Substitutions in a minibinder against a Rieske domain

The starting design is an 82-residue minibinder with three helices, modelled against a Rieske 2Fe-2S domain-containing protein from Planctomycetota. All structures and binding outcomes here come from computation, and none has been measured.

Target sequence: MSRHLIAHADEFPPGSGRELTVGDRVIALFRIGDEFYAMDGICPHAGGPLGQGYVSGSRVTCPWHGWQFDVKTGRHCLTPNIVHETFPVILEDGDVYVELP

Starting design: DYPMASKEEQIRELKEELRLFREGIGKKIFKEMDEFVEKMKKNGEPPLVIEIYKKRFKEYREHSKEFKRMLEKMLKDLEEDQ

A model of the two together, with the target as the first chain:
């Protein structure tokens, strides 16, 4: 696992998501309240950009075909056997880091 | 954590997704992928980001039948559990 600085908390609105690129990965980072969650940013359905999706509560809706995921667990909300990859997020002194393999 | 959808809701969603596969939605999805790549190029997205998406789109095209079979198995398992 390697740690990567990907955002600063004071520039990231609560209830929002953002697409970020770290190394050879597209990451979707979400802020829910004061907590941050990271997922693989490319929807497993058809490759839609999850970091550009619609955030409501702890769910993101892919803007392409409307698949919804719990951002905390990566689980598809209707078909929970579909689990999208998530990554640990660390918040230190206002800096947001993601841990990637 | 959101509550899981009911078994009936899951079955309905899987049936609808499989119906779209049968109606040729895959060709529309491939067109959407191509259009998204062109949009990223037009918007000046870094070549690395574009290549990451292109690789994932290639994987989808190559494994779309396997994805369909996975959905079919999930539906069968849910219906047999009734």
């Amino acid at each position: 696992m390697s740690r990567h600085l990907i955002a600063h908390a004071d520039e990231f609105p609560p209830g929002s998501g953002r697409e970020l690129t770290v190394g050879d990965r597209v990451i979707a980072l979400f802020r829910i309240g004061d907590e941050f969650y990271a997922m693989d940013g490319i929807c497993p359905h058809a490759g839609g950009p999850l970091g550009q999706g619609y955030v409501s509560g702890s769910r993101v809706t892919c803007p392409w075909h409307g698949w919804q995921f719990d951002v905390k667990t990566g689980r598809h909300c209707l078909t929970p056997n579909i689990v999208h990859e998530t990554f640990p997020v660390i918040l230190e002194d206002g800096d947001v880091y993601v841990e990637l393999p | 954590d959101y509550p899981m959808a009911s078994k009936e809701e899951q079955i309905r969603e899987l049936k609808e997704e499989l119906r779209l596969f049968r109606e040729g939605i895959g060709k529309k999805i491939f067109k959407e992928m191509d259009e998204f790549v062109e949009k990223m190029k037009k918007n000046g997205e870094p070549p690395l980001v574009i290549e990451i998406y292109k690789k994932r789109f290639k994987e989808y095209r190559e494994h779309s039948k396997e994805f369909k079979r996975m959905l079919e198995k999930m539906l069968k398992d849910l219906e047999e559990d009734q």

The binder's N-terminal loop and helix 1 lie against target R59, L78 and P80 and reach H45 and W67. Helix 2 meets the target loops carrying A46, P49, W64 and H65. Helix 3 runs from the strands bearing target E19, T21 and V26, past I42, to I82. Each mutant is compared with the baseline, the best design up to that point, and every substitution is in the binder.

F36V, in helix 2, is predicted to destabilize the complex severely. The phenylalanine rests against target P49 and W64, whereas the valine mutant cannot be placed reliably on the target. A short, branched side chain probably fails to reach these two rings.

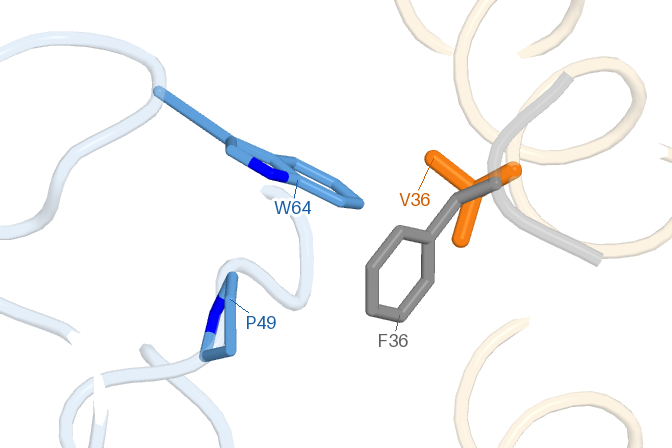
F36V beside target P49 and W64, with the old side chain in gray, the new one in orange and target residues in blue. These views use one predicted model apiece and draw its polar contacts as dashes; the text follows the consensus of the predictions, so the two can differ.

With Y53F, in helix 3, the modelled interaction gets much weaker. The tyrosine lies against target E19, V26 and I42 and hydrogen-bonds to E19, while the mutant has no dependable pose. Only the hydroxyl is removed, which suggests that its bond to the carboxylate is important.

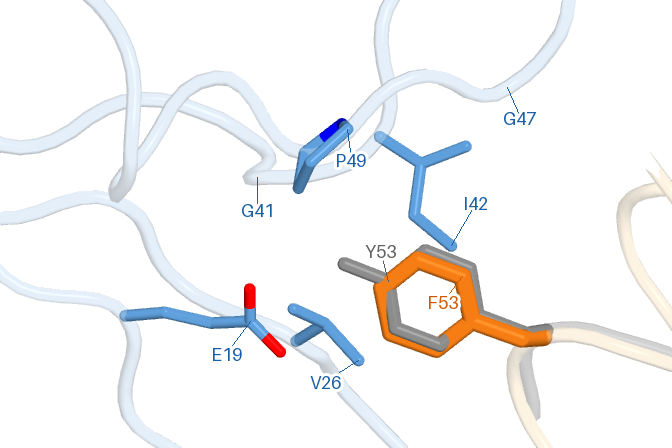
Y53F with target E19, V26, I42 and nearby residues.

Y2W and E32S together are predicted to impair binding greatly. In the baseline, Y2 in the N-terminal loop touches target R59, and E32 in helix 2 hydrogen-bonds to target H65. The mutant's placement is uncertain. The bulkier indole may fit poorly, or serine may fall short of the histidine, but the effects cannot be separated.

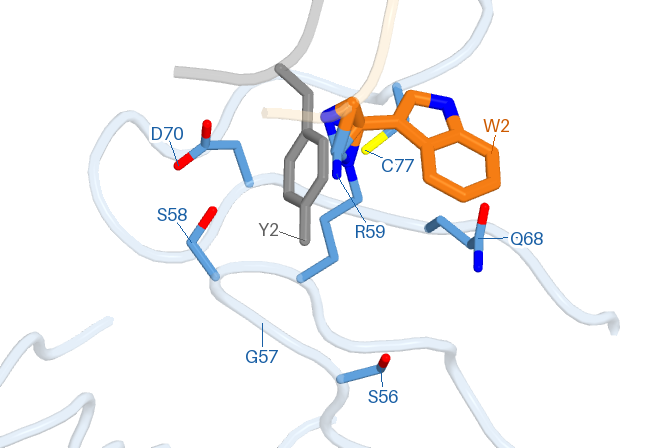
Y2W near target R59, D70 and C77.

The pair A5W and F57E is predicted to destabilize the complex sharply. A5, in the loop, touches target L78, and F57, in helix 3, covers target G47 and W64. No trustworthy pose emerges for the mutant. Crowding by tryptophan and a charge on a nonpolar patch are both plausible causes.

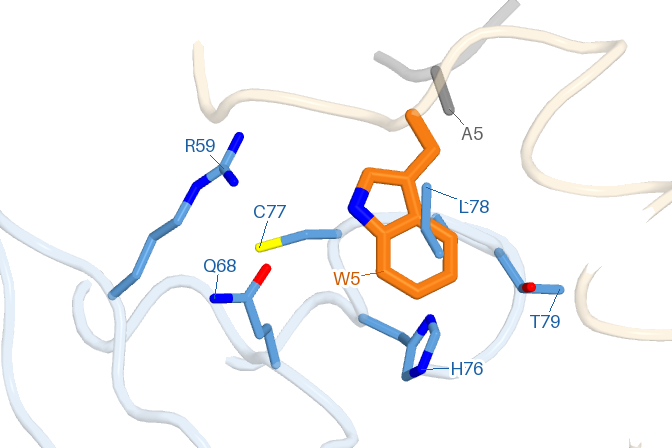
A5W near target H76, C77 and L78, with the mutant laid onto the earlier design's pose.

M74I, late in helix 3, is predicted to improve binding and enters the baseline. Both side chains touch target T79, N81 and I82, so the contacts do not explain the gain. Isoleucine is less flexible and may give up less freedom on binding.

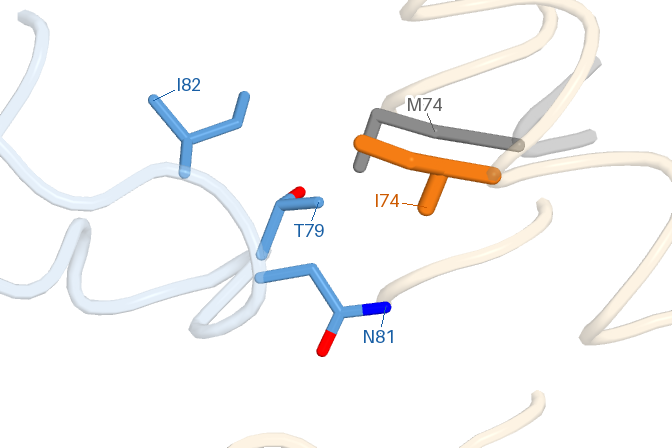
M74I beside target T79, N81 and I82.

F36M makes the modelled interaction weaker and is set aside. Methionine still reaches target P49 and W64, and the penalty is smaller than with valine. Both results fit the idea that this site needs reach and prefers a flat aromatic face.

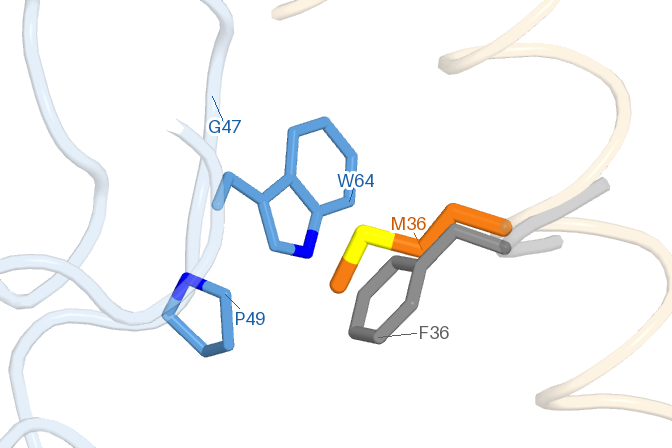
F36M beside target G47, P49 and W64.

M70T with L71I, both in helix 3, is predicted to impair binding. M70 rests on target I82, a contact the shorter threonine does not hold. Position 71 stays marginal, grazing target W67 and I82 before and H45 afterward, and binder Y2 loses target R59. The lost hydrophobic contact at position 70 may contribute, though it is not tested alone.

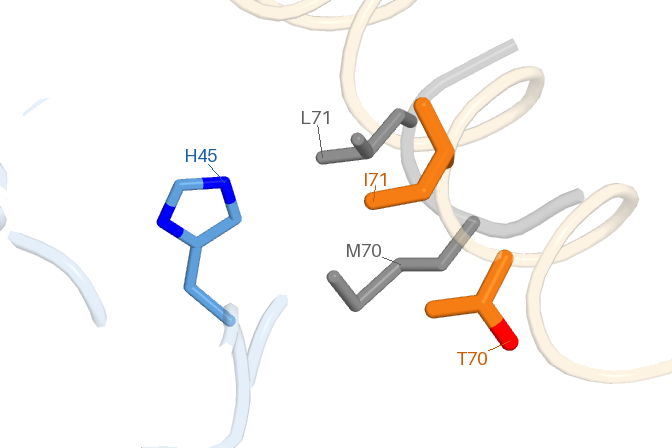
M70T and L71I with target H45, the old binder laid onto the new pose.

Y2V and M33Q are predicted to stabilize the complex, and both are carried forward. V2 gives up the tyrosine's hydrogen bond to target S56 but keeps R59, adds D70 and C77, and bonds to D70 through its backbone. In helix 2, M33 simply touches target A46, whereas the amide of Q33 hydrogen-bonds to the A46 backbone and the side chain meets target W64. Binder Y53 also gains target P49. A closer-lying loop and a new polar bond could each help.

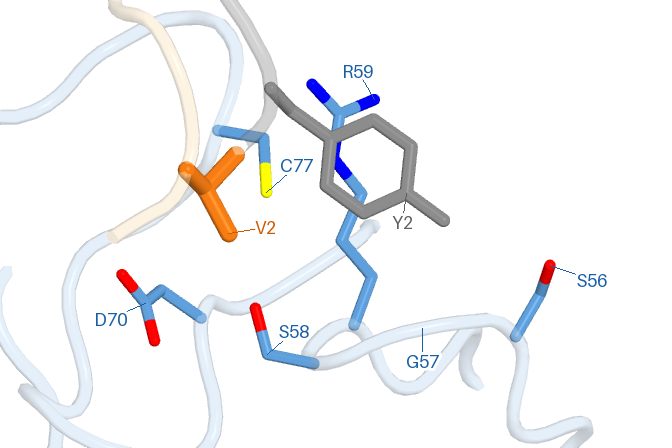
Y2V with target S56, R59, D70 and C77.

With E13F and F36Y, the modelled interaction gets much stronger, and this mutant becomes the baseline. In helix 1, E13 touches only target L78, while F13 spreads across W67, H76, L78 and T79, a patch that appears well suited to a hydrophobic ring. Y36 retains target P49 and W64 and adds a hydrogen bond to Q52. Elsewhere, binder D1 gains a salt bridge to target K72, while binder Q10, E17 and Y53 lose packing with target L78, H45 and P49, respectively. The credit belongs to the pair.

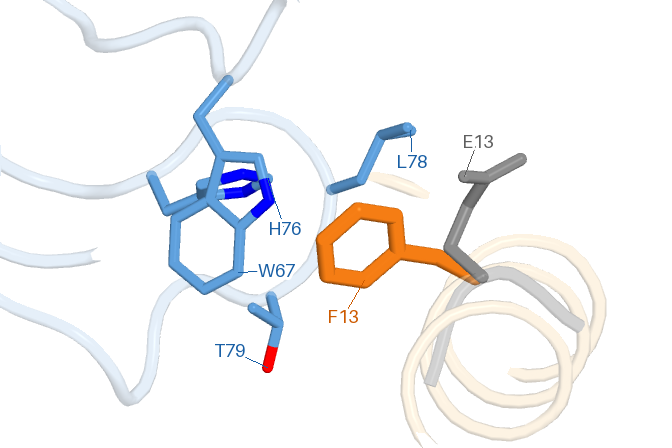
E13F against target W67, H76, L78 and T79.

V49T, in helix 3, leaves predicted binding about the same and is not kept. Threonine replaces valine's nonpolar contact with target T21 with a hydrogen bond, and binder L48 also comes against T21. The new bond may only repay the cost of taking a hydroxyl out of water.

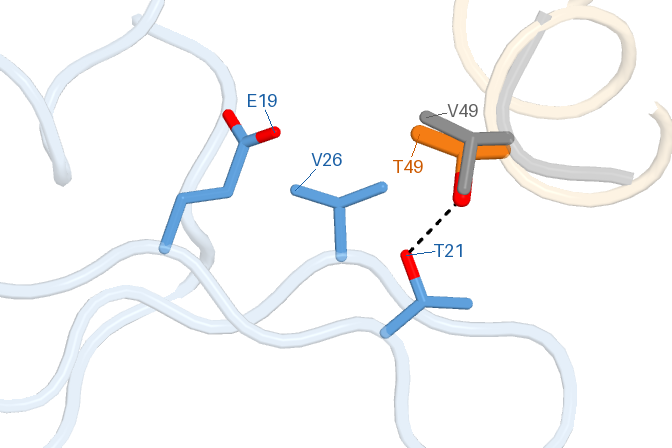
V49T near target E19, T21 and V26.

The combination of L14G and E32K is predicted to destabilize the complex. L14, in helix 1, only brushes target T79, and glycine makes no lasting contact. K32 leans on target W64 in place of the glutamate's hydrogen bond to H65, and the salt bridge from binder D1 to target K72 disappears. The lost bonds could be responsible, as could glycine's tendency to loosen a helix.

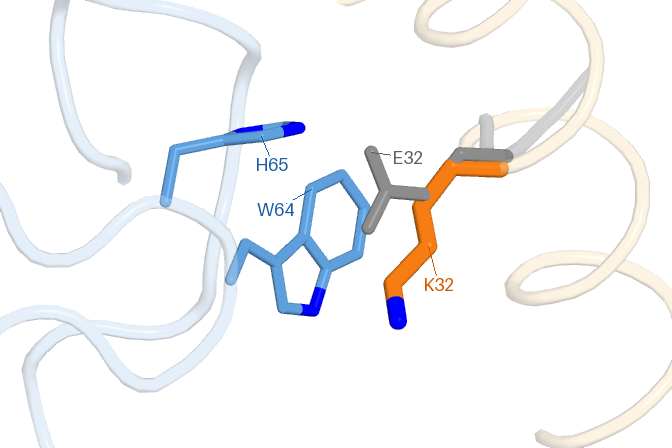
E32K beside target W64 and H65.

A5P is predicted to improve binding and joins the baseline. Alanine touches target L78, while proline touches both L78 and P80. Its ring adds a little nonpolar surface and may also stiffen the N-terminal loop in a suitable shape.

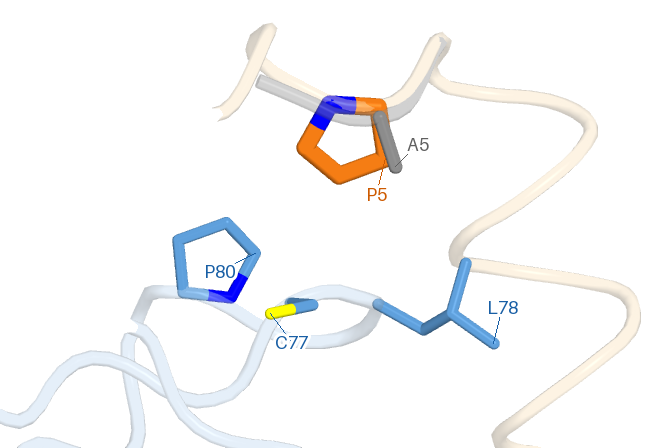
A5P near target C77, L78 and P80.

Q10N with L48I brings no clear change in the modelled interaction, so the baseline stands. In helix 1, Q10 rests against target P80, whereas N10 touches and hydrogen-bonds to T79. In helix 3, L48 skims target T21 and G23, and I48 skims only G23. Binder V2 and L14 pick up target S58 and T79, respectively, without evident benefit.

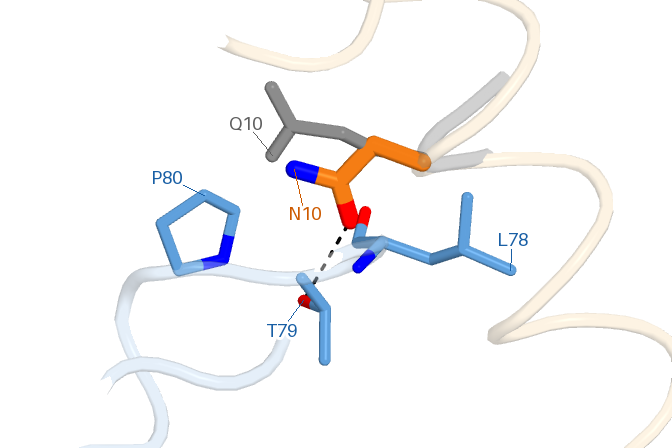
Q10N near target L78, T79 and P80.

For F21Y with Y60Q, predicted binding is essentially unchanged, and neither is adopted. F21, in helix 1, has no persistent target contact, and tyrosine only grazes target H45. In helix 3, Y60 lies against target H45 and A46, while glutamine just brushes H45. Binder E17 also loses its hydrogen bond to H45.

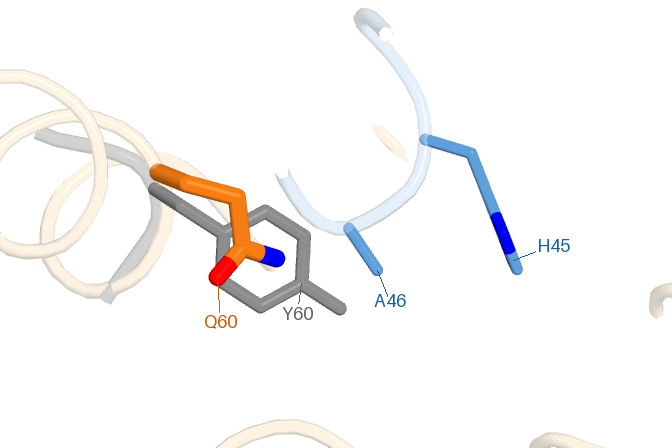
Y60Q beside target H45 and A46.

Y60Q alone likewise leaves the modelled interaction about level. The ring's packing against target H45 and A46 shrinks to a light touch, and binder E17 again loses its bond to H45. These contacts seem to contribute little, so the neutral result of the pair need not reflect compensation by Y21. Y60 stays.

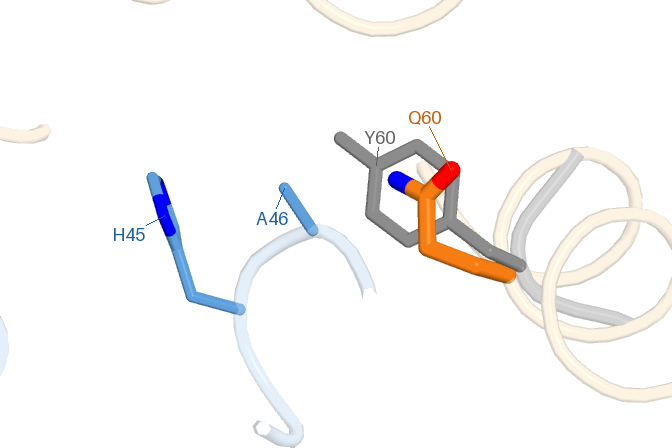
Y60Q on its own, with target H45 and A46.

I25L and K39R, both in helix 2, are predicted to have little effect and are dropped. Position 25 goes from no stable contact to skimming target H45 and H65, and neither residue at 39 engages the target. Binder Y60 loses target H45 and A46, again suggesting that those contacts are dispensable.

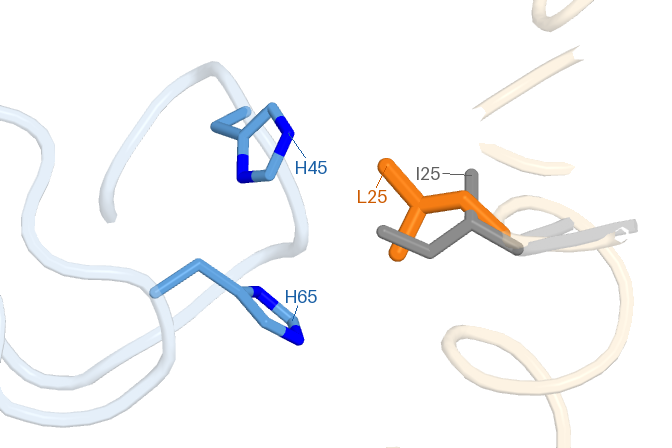
I25L near target H45 and H65.

V49T, now on the baseline containing P5, again makes no appreciable difference to predicted binding. A hydrogen bond to target T21 replaces the nonpolar contact, and binder I29 gains target H65. The site appears to accept either small side chain, and valine remains.

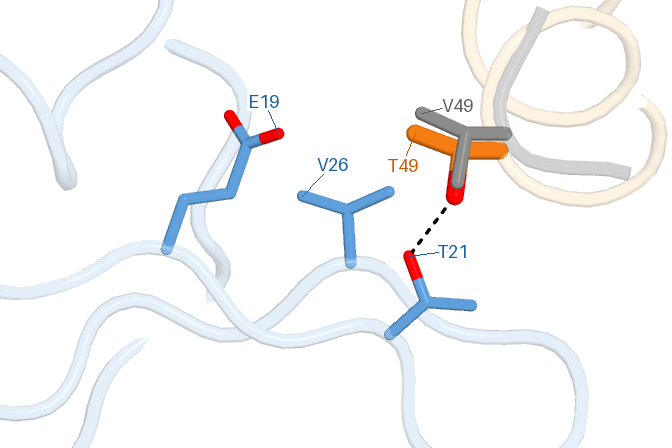
V49T in the P5 background, with target E19, T21 and V26.

Q10M with F13K is predicted to impair binding severely. F13 covers target W67, H76, L78 and T79, but lysine leaves that patch and only grazes H65. M10 shifts from the glutamine's place at target P80 onto W67, H76 and L78. Binder E17, L71 and I74 gain target H45, W67 and T79, respectively, yet binder D1 loses target K72 and V2 loses target R59 and D70. Methionine may be a poor stand-in for the ring, although neither substitution is tested alone.

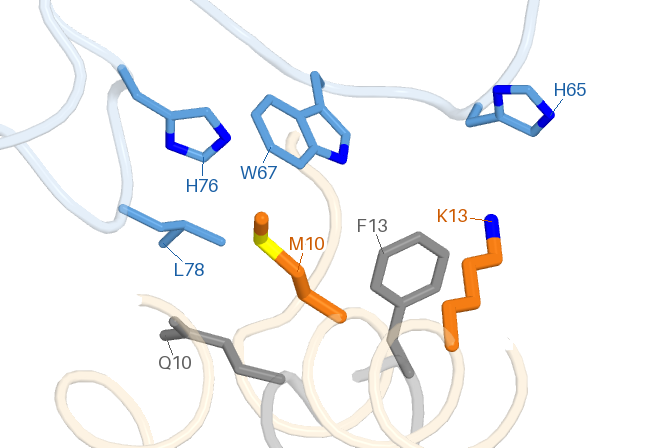
Q10M and F13K with target H65, W67, H76 and L78, the old binder laid onto the new pose.

The best design overall carries Y2V, A5P, E13F, M33Q, F36Y and M74I. It is predicted to bind far better than the starting design, and its interface is modelled with confidence.

Final design: DVPMPSKEEQIRFLKEELRLFREGIGKKIFKEQDEYVEKMKKNGEPPLVIEIYKKRFKEYREHSKEFKRMLEKILKDLEEDQ

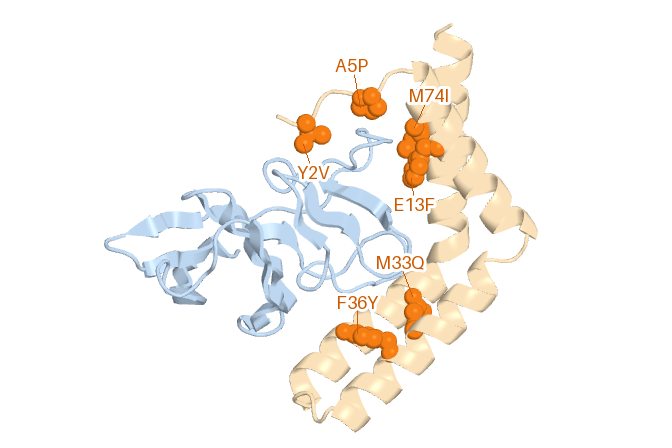
The final complex, with the target in pale blue, the binder in pale orange and side chains that differ from the start as orange spheres.

The predictions favor a binder that covers this target's nonpolar patches with rings and supplies polar partners at their edges. Single substitutions give the clearest support: tyrosine at binder position 53 to bond with target E19, an aromatic at 36 against target P49 and W64, proline at 5 against target L78 and P80, and isoleucine at 74 near target N81.

Paired substitutions more tentatively favor phenylalanine at 13 over target W67, H76, L78 and T79, a hydroxyl at 36 for target Q52, valine at 2 beside target D70, and glutamine at 33 for the target A46 backbone. They also support keeping binder E32, F57 and M70 against target H65, W64 and I82, respectively. The salt bridge from binder R56 to target D40 is present in both the starting and final designs but is untested. Positions 49 and 60 tolerate the polar replacements tried.

The models argue against removing the hydroxyl at 53 or the ring at 36. With less certainty, they also disfavor charges at 13 or 57, tryptophan at 2 or 5, and glycine at 14 within helix 1.